# An antibody Fv against a CENP-V/GFA domain

A binder at this site has to cover exposed nonpolar side chains on a set of strands while also meeting neighbouring loops rich in proline, glycine and aspartate. The chemical problem is to bury the greasy surface without stranding carboxylates and backbone groups that would otherwise bond to water. The target was a CENP-V/GFA domain-containing protein from Hyphomicrobiales. All structures and binding outcomes here are predictions, with no experimental measurements behind them.

Target: MTERIETAGCFCGAIRAECRGEPFWINYDHDDDCRRAIGGPLTVWIGYRPEQFNIVQGMVKTYSKTPGVVRSFCGRCGSSIGYHDDGIPDEQYLTIGFF

Starting Fv: VH: EVQLQQSGPELVQPGASVKISCKTSGYDITKYSMHWVKQSHGKSLEWIGGIYLRYDKTSYKQSFKDKATLTVDKSSSTAYMELNSLTSEDSAVYYCATDRLRYWGQGTLVTVSA VL: DILLTQSPAILSVSPGERVSFSCRASQSIFLLLHWFQQRINGSPRLLIEYASSLASGIPSRFSGSGSGTDFTLTINSVESEDIADYYCQQGASLPVTFGSGTKLEIK

Predicted structure:
Amino acid sequence: MTERIETAGCFCGAIRAECRGEPFWINYDHDDDCRRAIGGPLTVWIGYRPEQFNIVQGMVKTYSKTPGVVRSFCGRCGSSIGYHDDGIPDEQYLTIGFF
Amino acid sequence: EVQLQQSGPELVQPGASVKISCKTSGYDITKYSMHWVKQSHGKSLEWIGGIYLRYDKTSYKQSFKDKATLTVDKSSSTAYMELNSLTSEDSAVYYCATDRLRYWGQGTLVTVSA
Amino acid sequence: DILLTQSPAILSVSPGERVSFSCRASQSIFLLLHWFQQRINGSPRLLIEYASSLASGIPSRFSGSGSGTDFTLTINSVESEDIADYYCQQGASLPVTFGSGTKLEIK
């Protein structure tokens, strides 16, 4: 059986990625930290298990304000890519705009 | 400056228990995870378990589930690990570490006499 | 459990040489791979987090790359103080796991 593959990338194209299979969750986020980090009124998070997600081109940058929480982004264009929390390590969230 | 200060070395008999302390300073322990790691002489690092205080959640590696008990005293900013029913295989250096294993204690040597 | 395989077990190089350490994961872990240095009688020290991000206070001669299953730690010009064991560690699944380590020796 052929597994679904979604492709993704940042605004400038320096970062390319692939996600295999189906996300386990899709959620709207209106939190203040999310709004400030994204620069918008909300974001849609697409949740994958880490084994489903692979960077195929480029290297992401990371930033952590809240302990245990890391946000990833493109260091060239600033596109927000992902969010990860060490308390729930098997949940990797990606911005819908990455797709 | 984040610092983790562990209790001193322990020499114990088989069958006994030991409780290792890890006192923290320079950070709010309630905002971090606290982890414990075993290193037998000349061997790699082995995760024992962790307390995720933000979530009031404790997780153990399965092989340590009946061996180790992890606790935190928030008022003294001190984490503890108790190891029970000690055998010679428990002889090792034990580390505490926090913030995705960014900061580590100095290690506590536990020697179980034959 | 996610198995991390480090190779080689021992690297022996001259000062000033470029050296690379390999870590392979038994399943994809995205960028959730971290590198540690442990000098003799010392505690582990975080070098690289999230595959490629240099930890605070770590010299710029250290770098990391990779994603998915294959990861590399590189020292672009080895110094005598870099004599240590190097471990990779994954944060993608419980239990947390470490690689078996690579020992760096300086000739």

Numbering is sequential along each chain, with no antibody scheme applied. Binder residues carry VH or VL, and all others belong to the target. Each mutant was built on the best design so far and compared with it.

## CDR-H2 and the light-chain loops

In VH Y55S + VL F30N, the original tyrosine had hydrogen-bonded to D85 and lain against G87, while the phenylalanine had covered F53, I55 and Q92. Predicted affinity fell, and the starting design stayed. VH S55 found no lasting partner, whereas VL N30 kept F53 and bonded to the P50 backbone. Serine was probably too short to reach D85, though either mutation could have caused the decline.

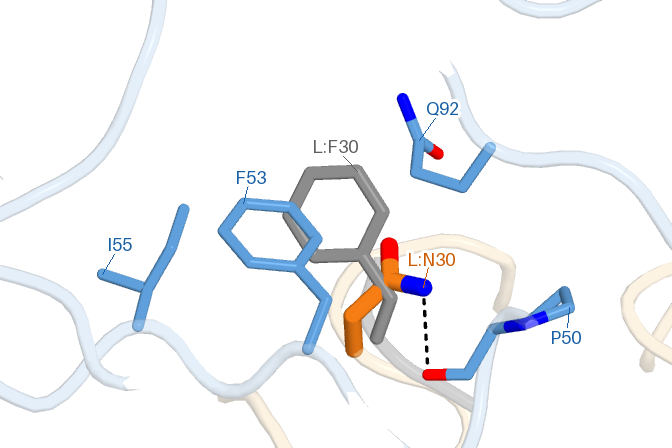
VL F30N beside target P50, F53, I55 and Q92, with the old side chain gray, the new one orange and target residues blue. Each close-up shows one of several predicted models, with close polar atoms joined by dashes; the text follows the consensus of the predictions, so the two can differ.

VH Y52N + VL L32I replaced a tyrosine resting on G87 and a leucine against P50 and H84. This mutant was predicted to bind more tightly and became the best design so far. VH N52 only grazed G87, and VL I32 kept the leucine's partners. Elsewhere, VH Y27 reached P67, VH D99 bonded to the G68 backbone and VH R100 met V70, suggesting that the heavy chain had settled more favorably.

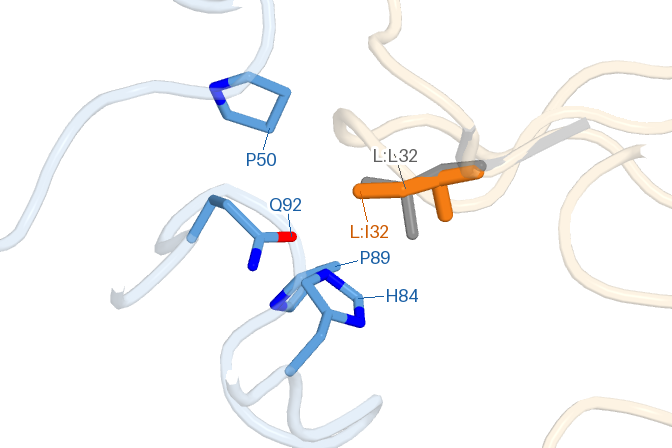
VL L32I with target P50, H84, P89 and Q92.

VL Q27Y + VL Y50L changed a glutamine that brushed E51 and a tyrosine that lay on V70 and H84, hydrogen-bonding to the latter. Predicted affinity fell sharply, and the pair was dropped. The complex could not be modelled reliably. Leucine offers neither a flat ring nor a hydroxyl for H84, a plausible cost, but the added bulk at VL 27 may also have mattered.

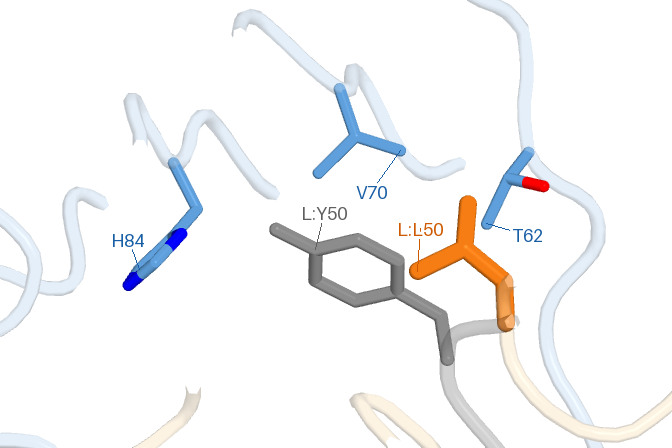
VL Y50L with target T62, V70 and H84.

In CDR-L3, VL G91A + VL A92S altered a glycine at the fringe of H84 and P89 and an alanine against P50. The mutant was predicted to bind much more weakly and was discarded. Both positions kept their neighbours, but VH Y27 lost P67, VL S28 lost E51 and VL S67 lost its bond to N54. Even small additions here may have displaced the Fv.

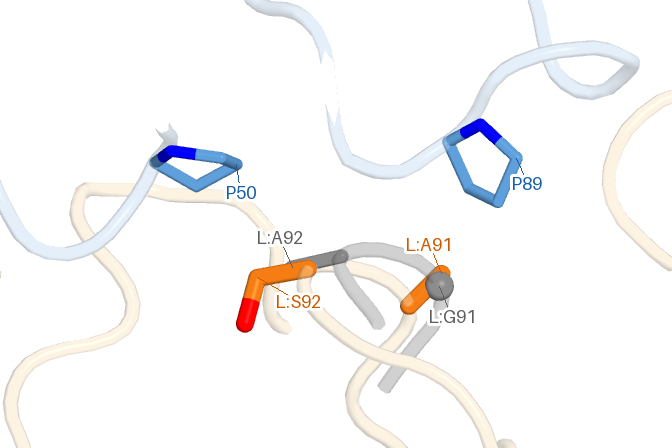
VL G91A + VL A92S with target P50 and P89.

VL S28P + VL I32V involved the serine against E51 and the isoleucine against P50 and H84. A large fall in predicted affinity ruled the pair out. VL P28 still met E51, but VL V32 lost P50 and scarcely reached H84. Valine, one carbon shorter, probably underfilled the space, and proline may have constrained CDR-L1 unhelpfully.

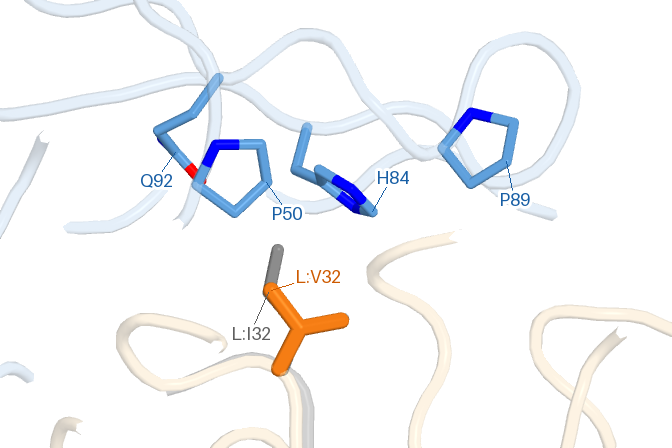
VL I32V with target P50, H84, P89 and Q92.

VL Q27E + VL F30V changed the glutamine near E51 and the phenylalanine, which by then spanned P50, F53, N54, I55 and Q92. Binding was predicted to be far weaker, so neither was kept. VL V30 reached only P50 and F53, and the bonds from VL S67 and the VL G68 backbone to N54 disappeared. Repulsion between VL E27 and E51, or valine's branching close to the backbone, could have shifted this edge.

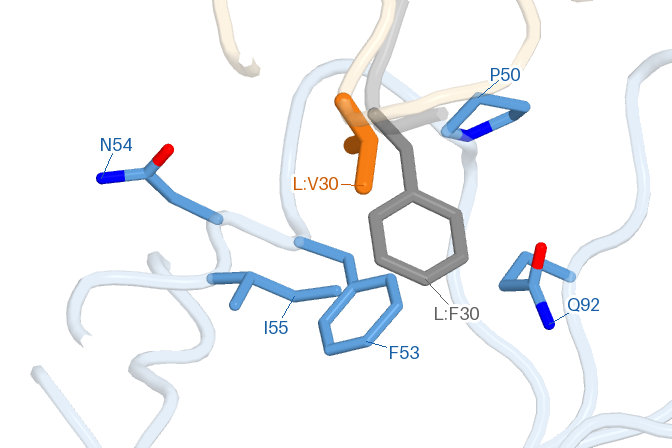
VL F30V with target P50, F53, N54, I55 and Q92.

## CDR-H1 and the loop from D85 to P89

VH S33W + VL F30H replaced a serine in light contact with D86 and G87, along with the same phenylalanine. Predicted affinity dropped steeply, and the mutant was set aside. No dependable binding arrangement emerged. Tryptophan may have been too large so close to the target loop, although the histidine's share is unknown.

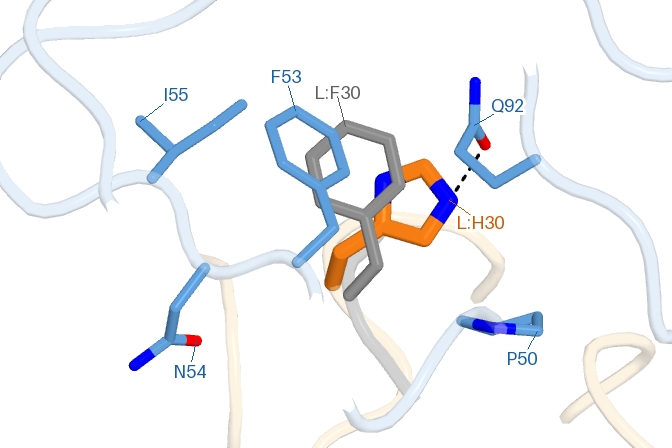
VL F30H with target P50, F53, N54, I55 and Q92.

VH Y32F + VL L94F changed two residues that each sat on a proline, P67 and P89 respectively. Predicted affinity rose, and both were carried forward. Each phenylalanine kept its predecessor's partner, so the contacts alone do not explain the gain. Aromatic faces generally stack well on proline rings, which may have favored VL F94, and the VH Y32 hydroxyl appeared dispensable.

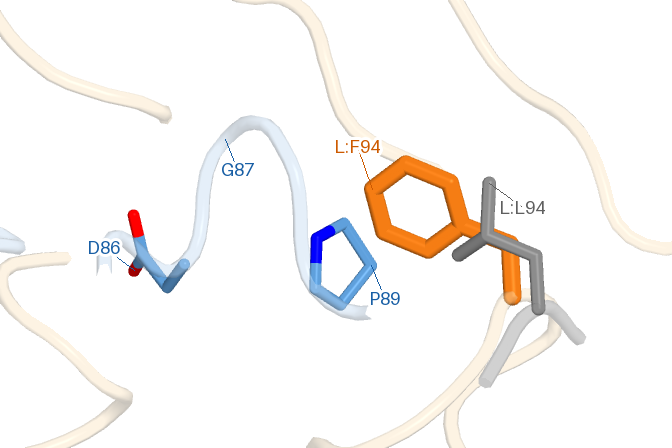
VL L94F with target D86, G87 and P89.

VH Y55R + VL F94L exchanged the tyrosine that bonded to D85 and covered D85, G87 and I88, and returned the ring on P89 to leucine. The mutant was predicted to bind more weakly and was not adopted. VH R55 formed a salt bridge with D85 and still touched G87 and I88, while VL L94 stayed on P89. With VH R54 already pairing with D85 in the starting design, more charge may have added little to offset the lost rings.

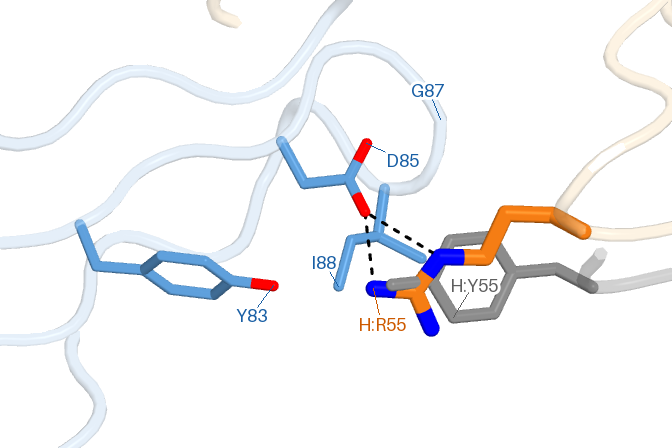
VH Y55R with target Y83, D85, G87 and I88.

## The strand face, CDR-H3 and CDR-L3

VL L31T + VL E49V altered a leucine lying on I55 and V60 and a framework glutamate that skimmed T62. Predicted affinity fell, leaving the best design so far unchanged. VL T31 lost V60 and hardly met I55, while VL V49 remained peripheral. The shorter, more polar threonine probably left this nonpolar patch poorly covered.

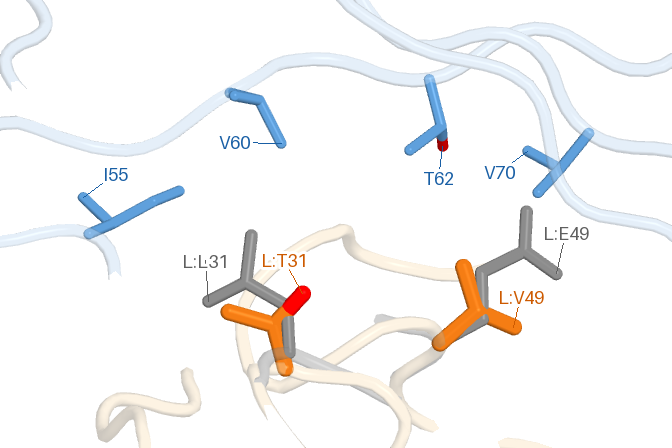
VL L31T + VL E49V with target I55, V60, T62 and V70.

VH D99P + VL L31Y replaced that leucine and an aspartate that touched P67 and bonded to the G68 backbone. Tighter binding was predicted, making this the best design so far. VH P99 lay against P67 and G68, and VL Y31 kept I55 and V60 while adding a hydrogen bond to S72. VL S52 also bonded to the V60 backbone. Tyrosine seemed to suit a greasy patch with a polar rim, and proline may have stiffened CDR-H3, but their contributions were not separated.

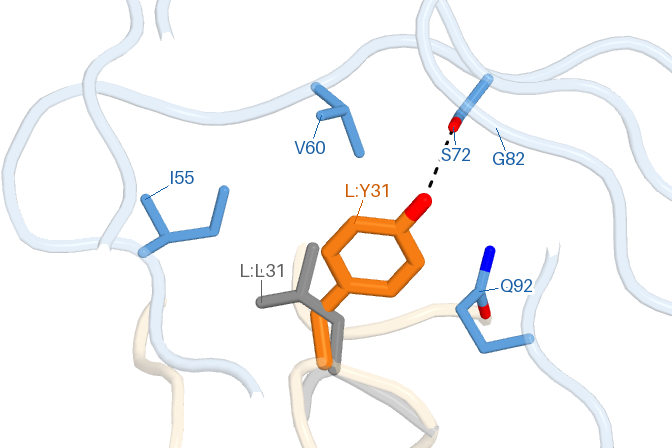
VL L31Y with target I55, V60, S72, G82 and Q92.

VL I32L + VL A92G changed the isoleucine on P50 and H84 and the alanine that touched P50 and shared a backbone hydrogen bond with D90. Predicted affinity declined, and both were rejected. VL L32 kept the same partners, but VL G92 lost the bond and made only glancing contact. The bonds from VH H35 to D86 and from VL Y50 to H84 also went. Removing the methyl group may have loosened CDR-L3.

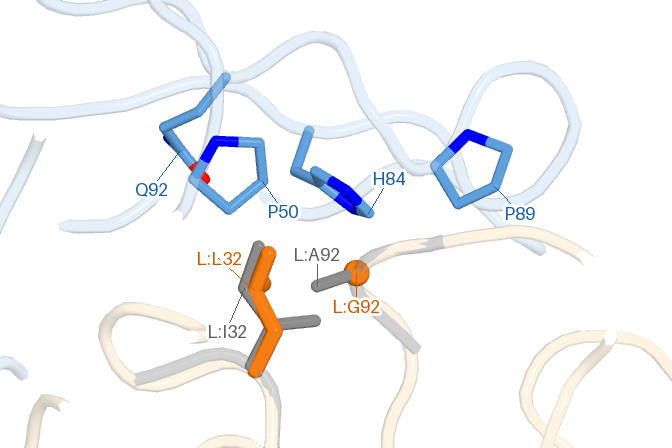
VL I32L + VL A92G with target P50, H84, P89 and Q92.

VH P99V + VL A92G paired the same alanine mutation with replacement of the proline against P67 and G68. This mutant was predicted to bind far more weakly and went no further. Its position on the target was too uncertain to assign contacts. Giving up both proline and alanine may have left the two CDR3 loops too flexible.

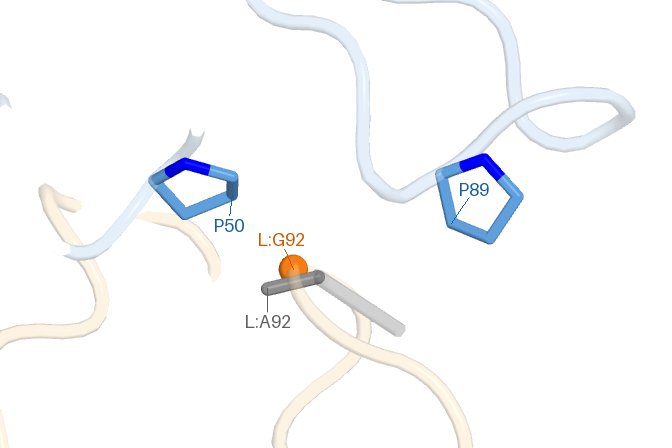
VL A92G with target P50 and P89.

## The surfaces around F53 and P67

VL F30N was then tried alone. The phenylalanine had a backbone hydrogen bond to P50 and touched P50, F53, N54, I55, Q92 and the target's L94. Predicted affinity rose, and the asparagine was kept. VL N30 touched only F53, which VL Y31 now reached as well. A smaller residue may have let that tyrosine settle, though the contacts do not fully explain the gain. The earlier decline with this mutation could therefore have reflected VH Y55S or the absence of VL Y31.

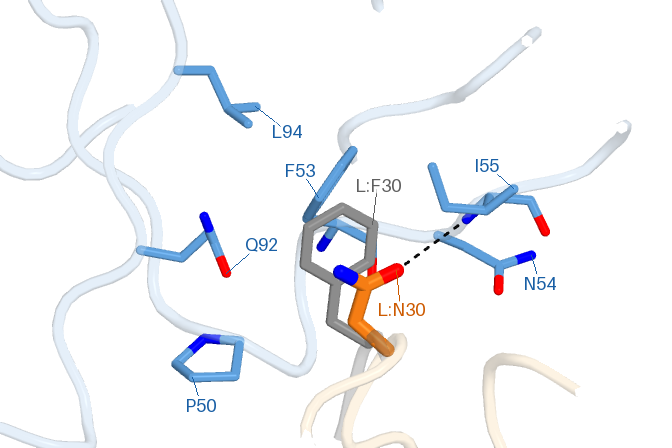
VL F30N with target P50, F53, N54, I55, Q92 and L94.

VH Y27M + VL N30W replaced the tyrosine on P67 and the asparagine on F53. Predicted affinity fell a long way, and neither was retained. VH M27 made no stable contact, while VL W30 touched F53 and Q92. VH H35 lost D86, VH Y55 lost G87 and VH R100 lost V70. The bulky indole or the missing tyrosine may have tilted the heavy chain away.

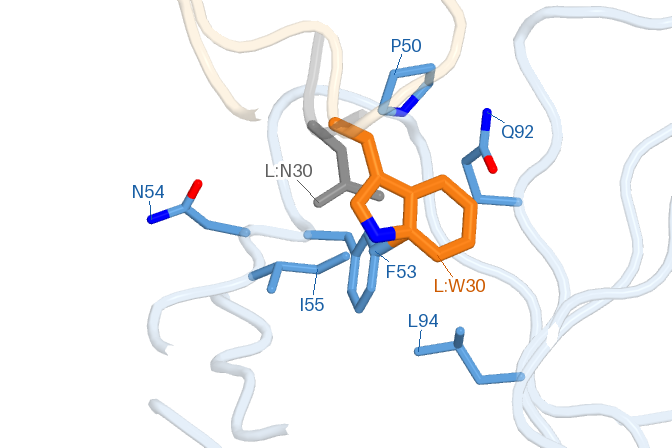
VL N30W with target P50, F53, N54, I55, Q92 and L94.

VH Y27F + VH P99M changed two residues that both rested on P67. Weaker binding was predicted, so the best design so far stood. Neither replacement held on to the target. As phenylalanine and methionine had both lost P67 at VH 27, the tyrosine hydroxyl may help position its ring, although losing the rigid proline could also account for the result.

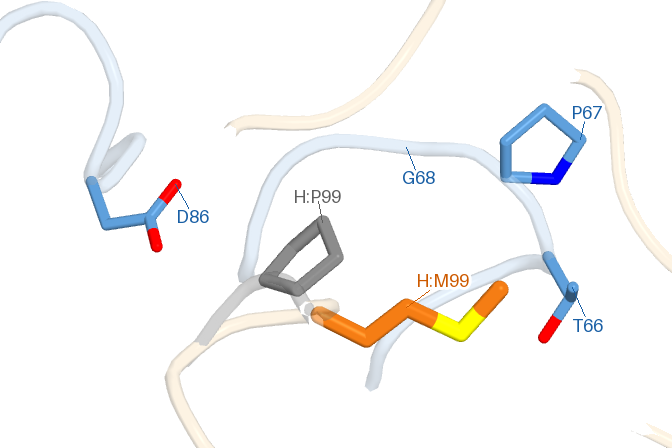
VH P99M with target T66, P67, G68 and D86.

## The whole interface

The best design overall was the one produced by VL F30N alone. Relative to the start, it carried VH Y32F + VH Y52N + VH D99P + VL F30N + VL L31Y + VL L32I + VL L94F. It was predicted to bind far more tightly, with a confidently modelled interface.

Final Fv: VH: EVQLQQSGPELVQPGASVKISCKTSGYDITKFSMHWVKQSHGKSLEWIGGINLRYDKTSYKQSFKDKATLTVDKSSSTAYMELNSLTSEDSAVYYCATPRLRYWGQGTLVTVSA VL: DILLTQSPAILSVSPGERVSFSCRASQSINYILHWFQQRINGSPRLLIEYASSLASGIPSRFSGSGSGTDFTLTINSVESEDIADYYCQQGASFPVTFGSGTKLEIK

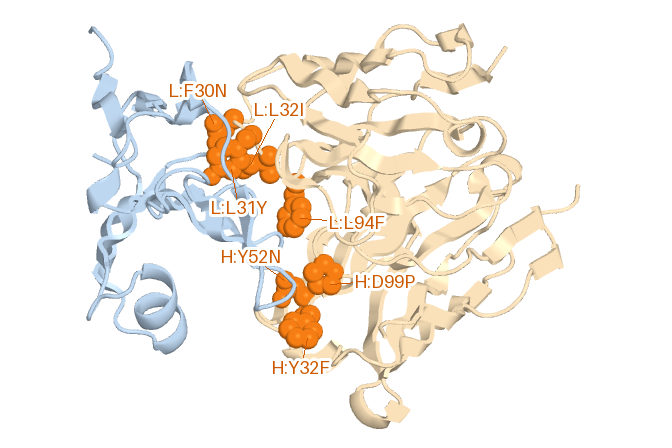
The final complex, with the target pale blue, the binder pale orange and side chains that differ from the start shown as orange spheres.

On the strand face, the predictions favor tyrosines that combine packing with a hydrogen bond: VL Y31 over F53, I55 and V60 with its bond to S72, and VL Y50 over T62 and V70 with its bond to H84. Beside VL Y31, they prefer asparagine to phenylalanine at VL 30, the only preference tested in isolation. Near P50, they favor isoleucine at VL 32, with glycine and alanine at VL 91 and VL 92.

In the loops, the favored designs put rings against the target's prolines, with VH Y27, VH F32 and VH P99 on P67 and VL F94 on P89. The aspartates have polar partners, VH R54 and VH Y55 for D85 and VH H35 and VH R100 for D86.

With the caution that these mutations were tried in pairs, the predictions argue against shrinking VL 31 or VL 32, resizing VL 91 or VL 92, placing tryptophan at VH 33 or VL 30, and replacing VH P99 or the tyrosines at VH 27, VH 55 and VL 50.